# Two Helices on an Arginine-Lined Surface: Reading a Minibinder Interface Residue by Residue

The target is a peptidase inhibitor family I36 protein from *Actinomadura rudentiformis*, possibly one domain of it:

Target sequence: MPAAFMIGALAPVGAVPSAHAEPAPRPFSAASAKDIRDCPDRRICVWTGENFAGIIQIYTETAAGNCTITALNYRSAYNRTGRSQRLWAFGCRGTNRTIANGSAIPAVGPYRSIGG

The binder is a 73-residue minibinder:

Starting design: QSKIEEELEGFAESLKAQMDAAKAAGDKKLIANLKEVQKSIIEVIEEEIEYFKENGKDTSFLEALLKRVKSIQ

Structure prediction before any mutation:
Amino acid sequence: MPAAFMIGALAPVGAVPSAHAEPAPRPFSAASAKDIRDCPDRRICVWTGENFAGIIQIYTETAAGNCTITALNYRSAYNRTGRSQRLWAFGCRGTNRTIANGSAIPAVGPYRSIGG
Amino acid sequence: QSKIEEELEGFAESLKAQMDAAKAAGDKKLIANLKEVQKSIIEVIEEEIEYFKENGKDTSFLEALLKRVKSIQ
Repeated sequence: MPAAFMIGALAPVGAVPSAHAEPAPRPFSAASAKDIRDCPDRRICVWTGENFAGIIQIYTETAAGNCTITALNYRSAYNRTGRSQRLWAFGCRGTNRTIANGSAIPAVGPYRSIGG
Repeated sequence: QSKIEEELEGFAESLKAQMDAAKAAGDKKLIANLKEVQKSIIEVIEEEIEYFKENGKDTSFLEALLKRVKSIQ
């Protein structure tokens, strides 16, 4: 049951209100992938292997100040969210690097989270 | 409850839902991938429990979550 005071919350895959209405599952993909063309528009995608190989995980943009834990370690990434994102070790702690909108990085990490 | 705990709980719920759907669809490749995710999330929860202990934080939520994730079939 949606809470009335959460009017305007959107689920972008999503318009899941995260703060006060209802906890919703954080969606992720666990599909096998072959290249960056498997990453949908308006998403950030990470692959377990280098060069966009292995299991693809597909996420929406991580908002500033937030941290998205990925379901698996990843070693390549493609950012189509429209905003800069940050690739992180687990929990958005430790090692990290920026990934600009439109950028595909064929070898990183391994990393385990995404920051806004 | 911390933001990381909320994220891990959301993953556990999503993992359960996706595993159920993949099994209902008979999608063996997806099932195998989801089992890899399950194993990886178990490892992460275990690491986060240790991080909480090192920082003097209560681990009871994460310990309960770990049991939930381990039980997903």

The structures and the binding effects described here all come from computation; none has been measured in a laboratory.

The binder lays its first two helices on a surface built from loops and strands. Helix 1 runs past the target's Arg26 and Phe28 and the strand residue Ile69. Helix 2 spans the loop around Ala30 and Ser32, then Ala71 and Leu72, and ends near Phe90, Arg93 and Arg112. The site therefore mixes greasy patches, exposed backbone and several positive charges. Each mutant below is compared with the parent, meaning the best design so far.

## The Arg26–Ser32 loop and the Ile69 strand

What if helix 2 swaps two polar side chains at once, with asparagine 33 to leucine and glutamate 48 to glutamine? The double mutant is predicted to bind far worse, so the parent stays. In the parent, the binder's Asn33 hydrogen-bonds to Ser32 and to the backbone of Ala30 on the target, while Glu48 forms a salt bridge with the target's Arg93. Leucine cannot hydrogen-bond through its side chain and glutamine has no charge, so both losses may matter. The pair was tested together, and the mutant's modelled placement is too uncertain to divide the blame.

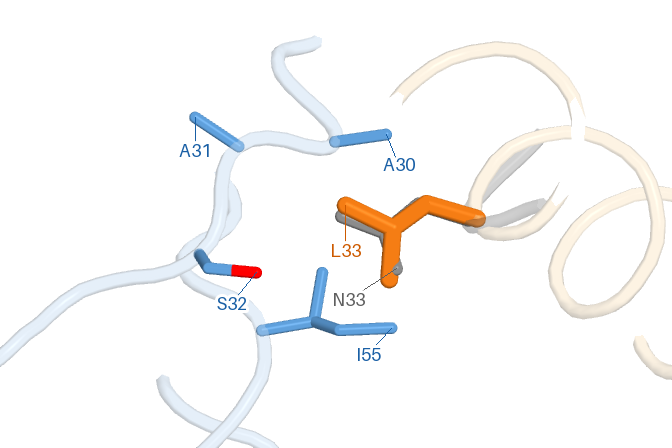
Close-up of asparagine 33 to leucine, laid onto the parent's pose, with the old side chain gray, the new one orange and the target's Ala30, Ala31, Ser32 and Ile55 blue. In every panel, a dashed line is a polar contact in that particular model; a bond that most other predictions lack is treated as absent in the text.

Helix 1 places Phe11 against the target's Phe28, Ile69, Thr70 and Ala71. Would a larger aromatic ring serve better there, with phenylalanine 11 to tryptophan? This substitution is expected to hurt binding, and the parent is kept. Tryptophan is also aromatic, so the likelier problem is its extra bulk, though the model gives no reliable view of the new contacts.

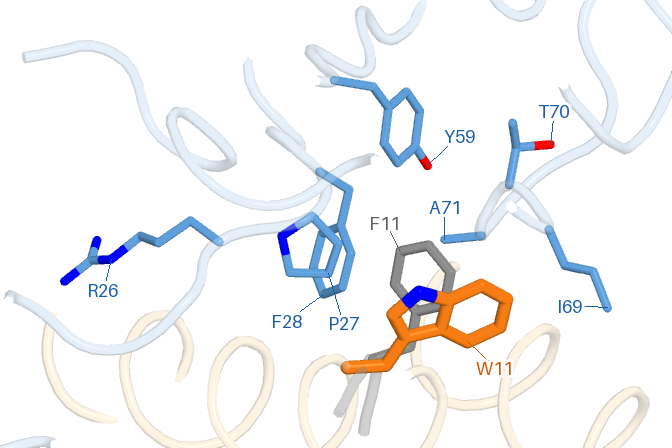
Close-up of phenylalanine 11 to tryptophan, with the target's Arg26, Pro27, Phe28, Tyr59, Ile69, Thr70 and Ala71.

Further along helix 1, what does glutamine 18 to tyrosine do? It is predicted to destabilize the complex strongly, and the parent is unchanged. Gln18 lies against the target's Phe28 and hydrogen-bonds to that residue's backbone. Tyrosine could in principle do both, but its ring is bulkier than the amide and may not fit. No dependable pose exists to check this.

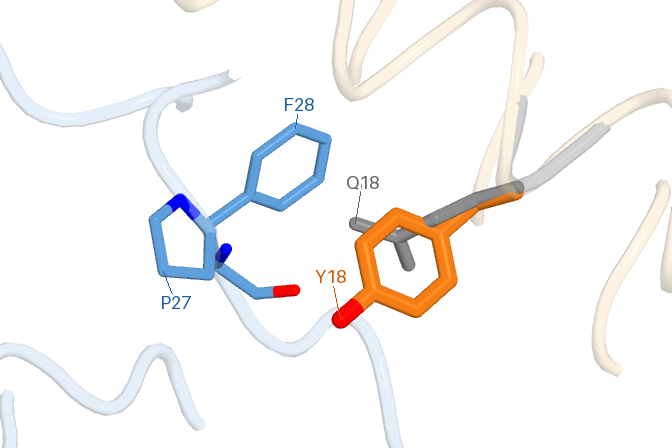
Close-up of glutamine 18 to tyrosine, laid onto the parent's pose, with the target's Pro27 and Phe28.

Near the start of helix 1, can a greasy ring replace an acid, with glutamate 7 to phenylalanine? Predicted binding is weaker, and the parent stays in place. Glu7 forms a salt bridge with the target's Arg26. Phenylalanine carries no charge to offer that arginine, which may explain the loss, although the mutant's own contacts can't be read with confidence.

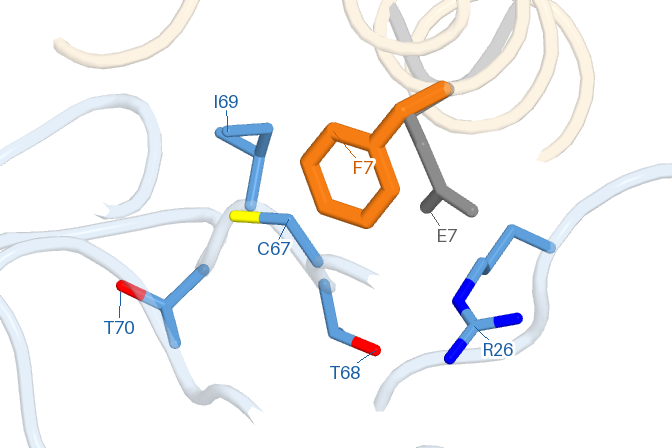
Close-up of glutamate 7 to phenylalanine, laid onto the parent's pose, with the target's Arg26, Cys67, Thr68, Ile69 and Thr70.

Now two substitutions arrive together, one on each helix: phenylalanine 11 to tyrosine and lysine 29 to glutamate. Do they help? The double mutant is predicted to bind better, and it becomes the new parent. Tyr11 keeps its predecessor's contacts, adds one with Arg26, and hydrogen-bonds to the target's Tyr59 and to the backbone of Ile69. Lys29 had only grazed Ser32, whereas Glu29 hydrogen-bonds to it. Tyrosine's hydroxyl adds polarity without giving up the ring, a plausible source of benefit, but the two changes were never separated.

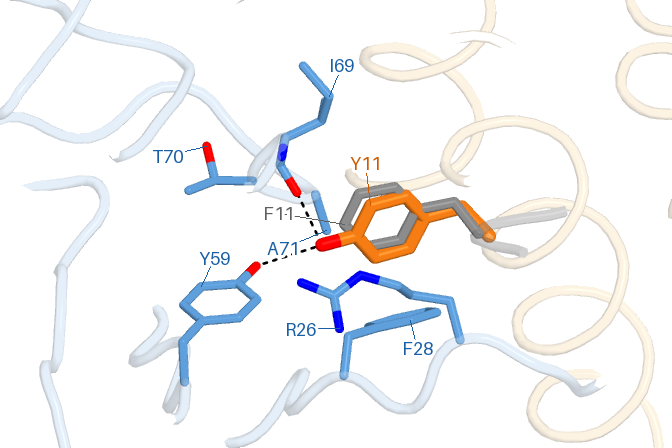
Close-up of phenylalanine 11 to tyrosine, with the target's Arg26, Phe28, Tyr59, Ile69, Thr70 and Ala71.

## Helix 2 along Leu72, Arg112 and Phe90

Midway along helix 2, Ser40 sits beside the target's Leu72 and Arg112. Is there a place for a larger polar group, with serine 40 to histidine? The mutant is predicted to bind worse, so the parent carries on. Ser40's side chain hydrogen-bonds to Arg112 and to the backbone of Ala71, and the binder's own backbone here also bonds to Arg112. The histidine model loses all of these, keeping Leu72 and gaining only contact with Asn73. The larger ring probably disturbs a close fit.

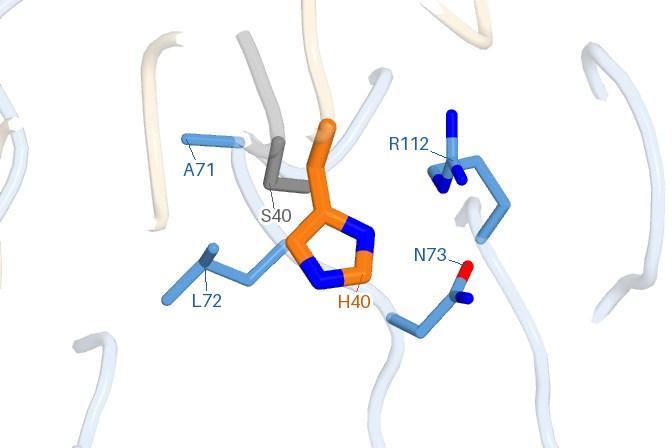
Close-up of serine 40 to histidine, with the target's Ala71, Leu72, Asn73 and Arg112.

One turn earlier, what happens when a charge is reversed, with glutamate 36 to lysine? This is predicted to be very harmful, and the parent is retained. The contacts explain little, since Glu36 only brushes the target's Leu72 and the mutant has no trustworthy pose. Adding positive charge at a site already rich in arginines is one possible cause.

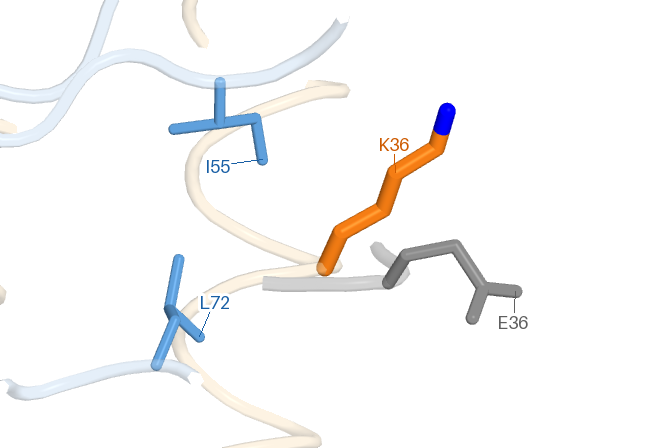
Close-up of glutamate 36 to lysine, with the target's Ile55 and Leu72.

If histidine is too large at position 40, would something smaller do, with serine 40 to alanine? The complex is predicted to be much less stable, and the parent remains. Alanine is close to serine in size but lacks the hydroxyl, so its side chain cannot make the hydrogen bonds to Arg112 and the Ala71 backbone. That fits the large loss, even without a clear model of the mutant.

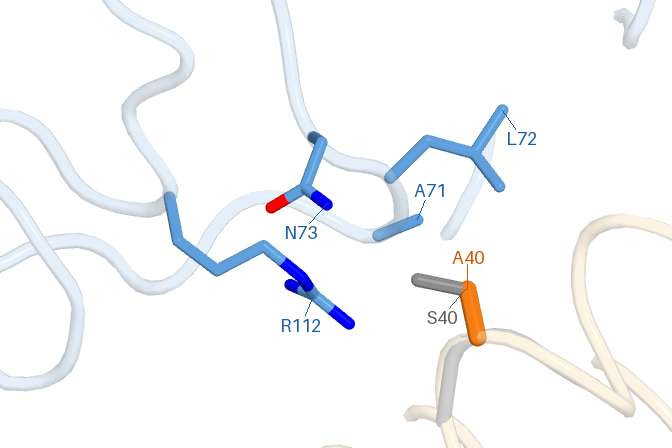
Close-up of serine 40 to alanine, with the target's Ala71, Leu72, Asn73 and Arg112.

Lower on helix 2, Val44 touches the target's Phe90 and Arg112. What does trimming it do, with valine 44 to alanine? Predicted binding is far stronger, and this mutant becomes the parent. Ala44 still touches Phe90 but no longer reaches Arg112. Elsewhere, the binder's Glu36 now contacts Ile55 and Glu47 contacts Phe90. The smaller side chain may let neighbors settle closer, though these modest changes don't fully account for so large a gain.

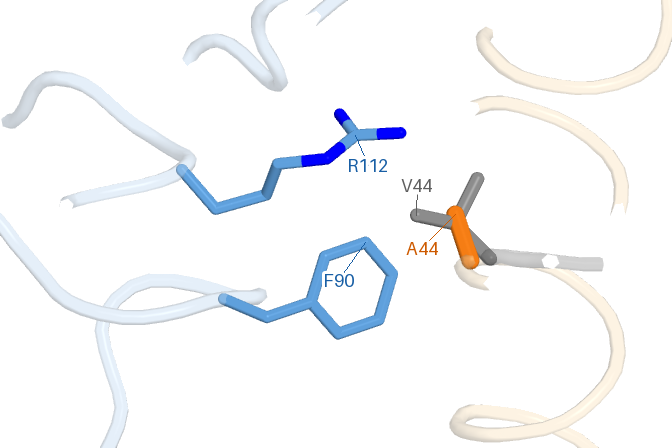
Close-up of valine 44 to alanine, with the target's Phe90 and Arg112.

## The start of helix 1, with Glu36 across from it

Does position 7 accept a greasy side chain without a ring, with glutamate 7 to leucine? The substitution is predicted to be strongly destabilizing, and the parent is kept. In this parent, Glu7 has its salt bridge with Arg26 and also hydrogen-bonds to the backbone of Ile69. Leucine keeps only contact with Ile69, and the binder's Ser14 loses its hydrogen bond to the Arg26 backbone. As with phenylalanine, the missing charge is the simplest explanation.

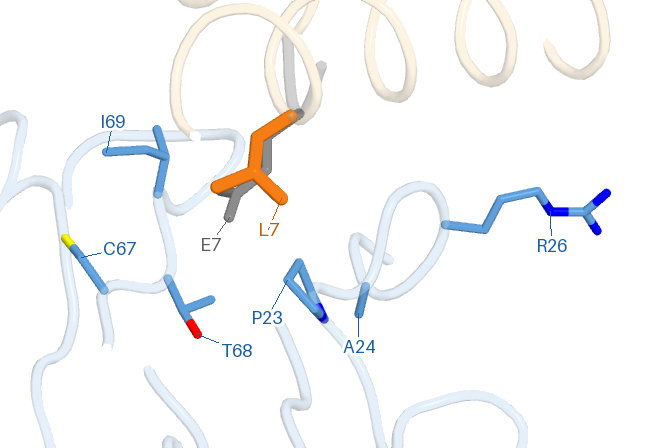
Close-up of glutamate 7 to leucine, with the target's Pro23, Ala24, Arg26, Cys67, Thr68 and Ile69.

On helix 2, is arginine any more welcome than lysine, with glutamate 36 to arginine? It too is expected to hurt, and the parent does not change. Arg36 still touches the target's Ile55, so local contact isn't what disappears. The losses are elsewhere: Glu7's salt bridge with Arg26 and Leu30's contact with Ala30. Again, the added positive charge may be the trouble.

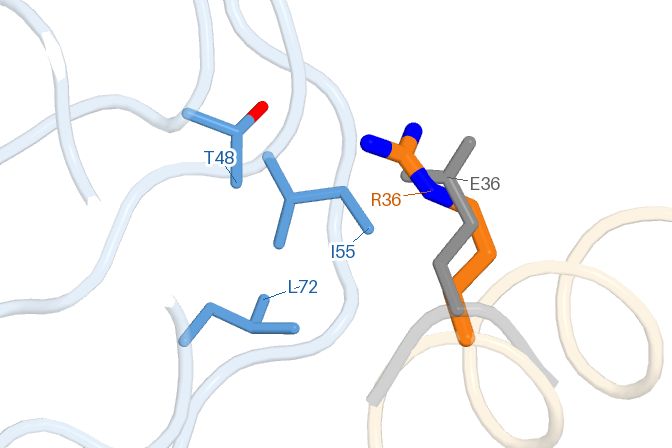
Close-up of glutamate 36 to arginine, with the target's Thr48, Ile55 and Leu72.

What if helix 1 takes on two more acids, with isoleucine 4 to glutamate and serine 14 to aspartate? The double mutant is predicted to bind far worse, leaving the parent as it was. Glu4 still touches Ile69, but a charge is a poor match for that greasy side chain. Asp14 touches Pro27 and Phe28 while losing Ser14's hydrogen bond to the Arg26 backbone. Glu7's salt bridge goes too, despite a new hydrogen bond from the binder's Lys3 to Asn66. Which substitution does the damage is unresolved.

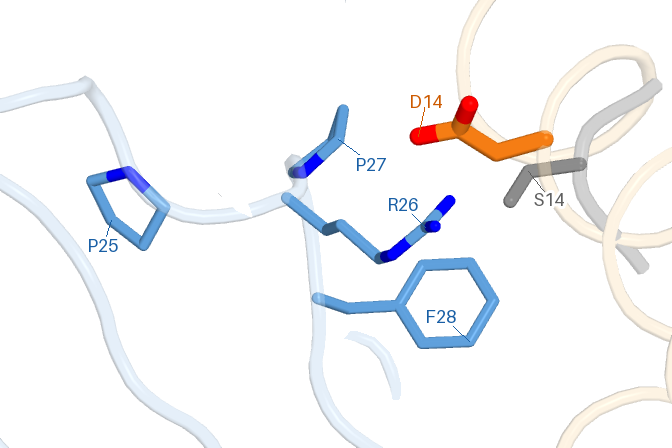
Close-up of serine 14 to aspartate, with the target's Pro25, Arg26, Pro27 and Phe28.

Could the same end of helix 1 use more grease instead, with isoleucine 4 to phenylalanine and glutamate 13 to alanine? Predicted binding is about the same, and the parent is not replaced. Phe4 reaches Cys67 and Gly91 as well as Ile69, and Ala13 still touches Pro25. Against that, Glu7 loses its salt bridge with Arg26 and its contact with Ile69. These gains and losses may roughly cancel.

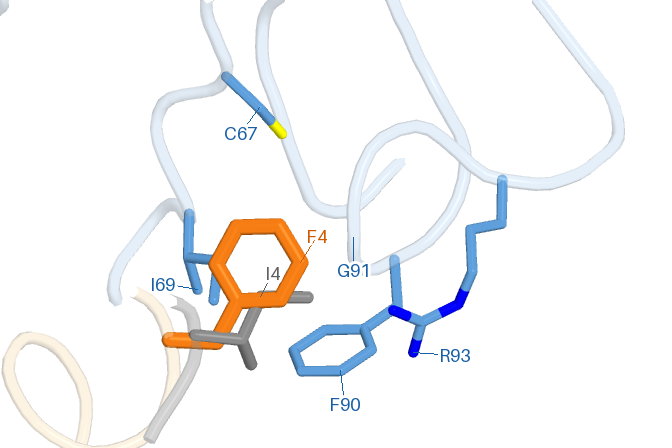
Close-up of isoleucine 4 to phenylalanine, with the target's Cys67, Ile69, Phe90, Gly91 and Arg93.

## The Tyr11 pocket and the middle of the interface

Tyr11 now hydrogen-bonds to the target's Arg26, Tyr59 and the Ile69 backbone. Can histidine stand in for it, with tyrosine 11 to histidine alongside serine 40 to histidine? The pair is predicted to be harmful, and the parent holds its place. His11 keeps the bond to the Ile69 backbone but loses those to Arg26 and Tyr59, along with contact with Phe28. His40 loses the side-chain bonds to Arg112 and the Ala71 backbone. Histidine's smaller ring may reach less far at position 11, but histidine 40 already looked unfavorable alone, so position 11 can't be judged from this pair.

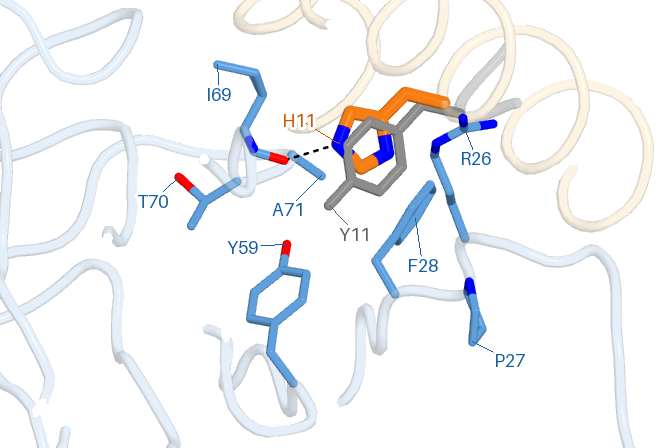
Close-up of tyrosine 11 to histidine, with the target's Arg26, Pro27, Phe28, Tyr59, Ile69, Thr70 and Ala71.

What remains if position 11 is purely greasy, with tyrosine 11 to isoleucine? The complex is predicted to be far less stable, and the parent survives. Ile11 touches only Ile69 and Ala71, and makes no hydrogen bonds. It has neither a ring nor a hydroxyl, and this single substitution suggests that at least one of them matters.

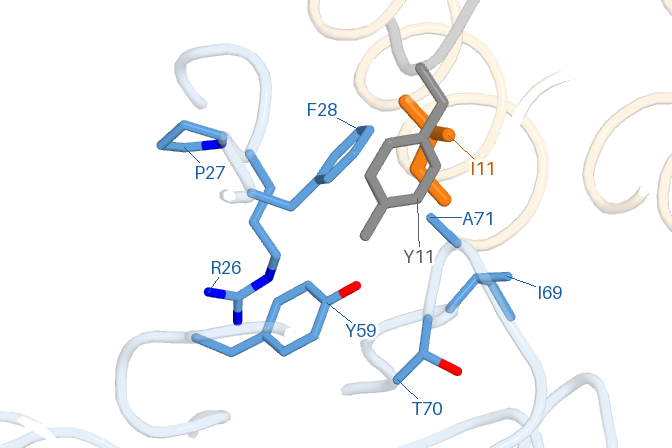
Close-up of tyrosine 11 to isoleucine, with the target's Arg26, Pro27, Phe28, Tyr59, Ile69, Thr70 and Ala71.

On helix 2, Leu34 rests on the target's Phe28 and Ala30. Would a polar side chain be tolerated, with leucine 34 to glutamine? It is predicted to weaken binding greatly, and the parent stands. Gln34 makes only marginal contact with Phe28, the whole binder shifts, and Tyr11 loses Phe28 as well. A polar amide is probably a poor partner for these nonpolar side chains.

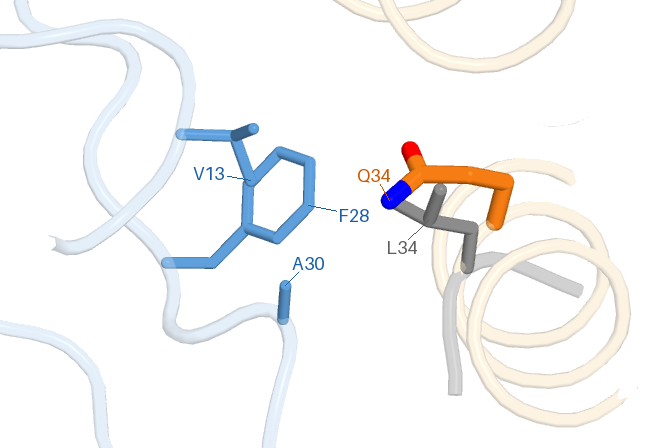
Close-up of leucine 34 to glutamine, with the target's Val13, Phe28 and Ala30.

Ile41 makes only light contact with Ala71 and Arg112. Is there space for a ring, with isoleucine 41 to phenylalanine? The substitution is predicted to be severely harmful, and the parent is unchanged. Phenylalanine is just as greasy, so size is the likelier issue, but without a reliable pose this is a guess.

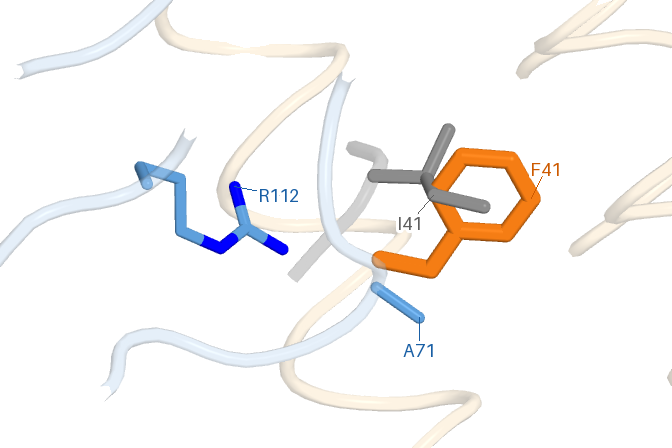
Close-up of isoleucine 41 to phenylalanine, with the target's Ala71 and Arg112.

Finally, position 14 on helix 1 is changed alone: what does serine 14 to asparagine do beside Arg26 and Phe28? It is predicted to stabilize the complex, and this mutant becomes the parent. Asn14 gives up the hydrogen bond to the Arg26 backbone but touches Arg26 itself as well as Phe28. Its larger, uncharged side chain may gain more in contact than it loses, though the contacts alone don't prove it.

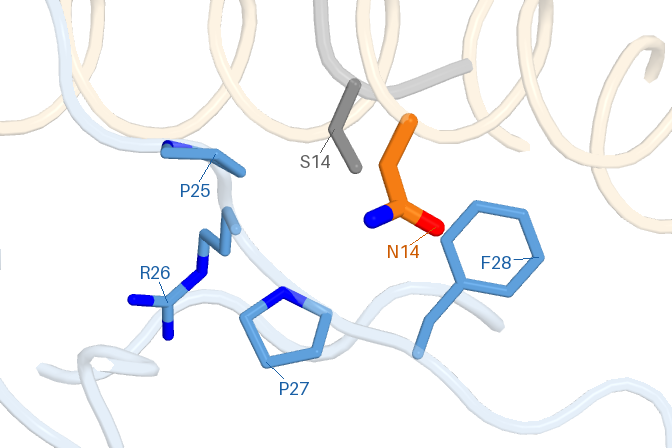
Close-up of serine 14 to asparagine, with the target's Pro25, Arg26, Pro27 and Phe28.

## What this target wants from a binder

The last parent is also the best design overall, with far stronger predicted binding than the start. It carries tyrosine 11, asparagine 14, glutamate 29 and alanine 44.

Final design: QSKIEEELEGYAENLKAQMDAAKAAGDKELIANLKEVQKSIIEAIEEEIEYFKENGKDTSFLEALLKRVKSIQ

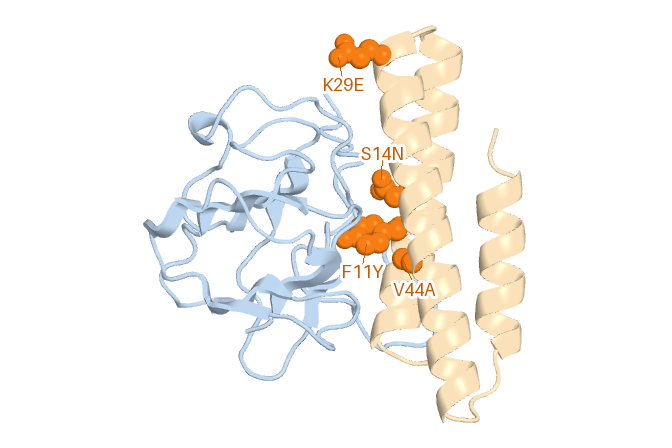
The whole final complex, with the target pale blue, the binder pale orange and the side chains that differ from the start shown as orange spheres.

On helix 1, the predictions favor tyrosine at position 11, where a ring meets Phe28 and a hydroxyl finds polar partners. Tryptophan and isoleucine both look worse. Position 7 favors glutamate over phenylalanine or leucine, close to Arg26 and the Ile69 backbone. Its salt bridge comes and goes between models and is absent from the final one, so the charge seems useful without that exact contact being essential. Position 14 favors asparagine, and position 18 favors glutamine over tyrosine. Position 4 should probably stay greasy, although its glutamate was tested only alongside another change.

On helix 2, position 40 favors serine, small and able to hydrogen-bond, over both alanine and histidine. Position 34 favors leucine against Phe28 and Ala30, position 44 favors a small alanine near Phe90, and position 41 favors isoleucine over a bulkier ring. Asparagine 33 and glutamate 48 look worth keeping for their polar contacts, and glutamate 29 may help, but none of these three was tested alone.

The predictions also advise against positive charge at position 36, extra bulk where the fit is close, and trading a hydrogen-bonding side chain for a purely greasy one. A binder for this surface should match its grease with grease, its arginines with acids or neutral polar groups, and its exposed backbone with side chains that can hydrogen-bond.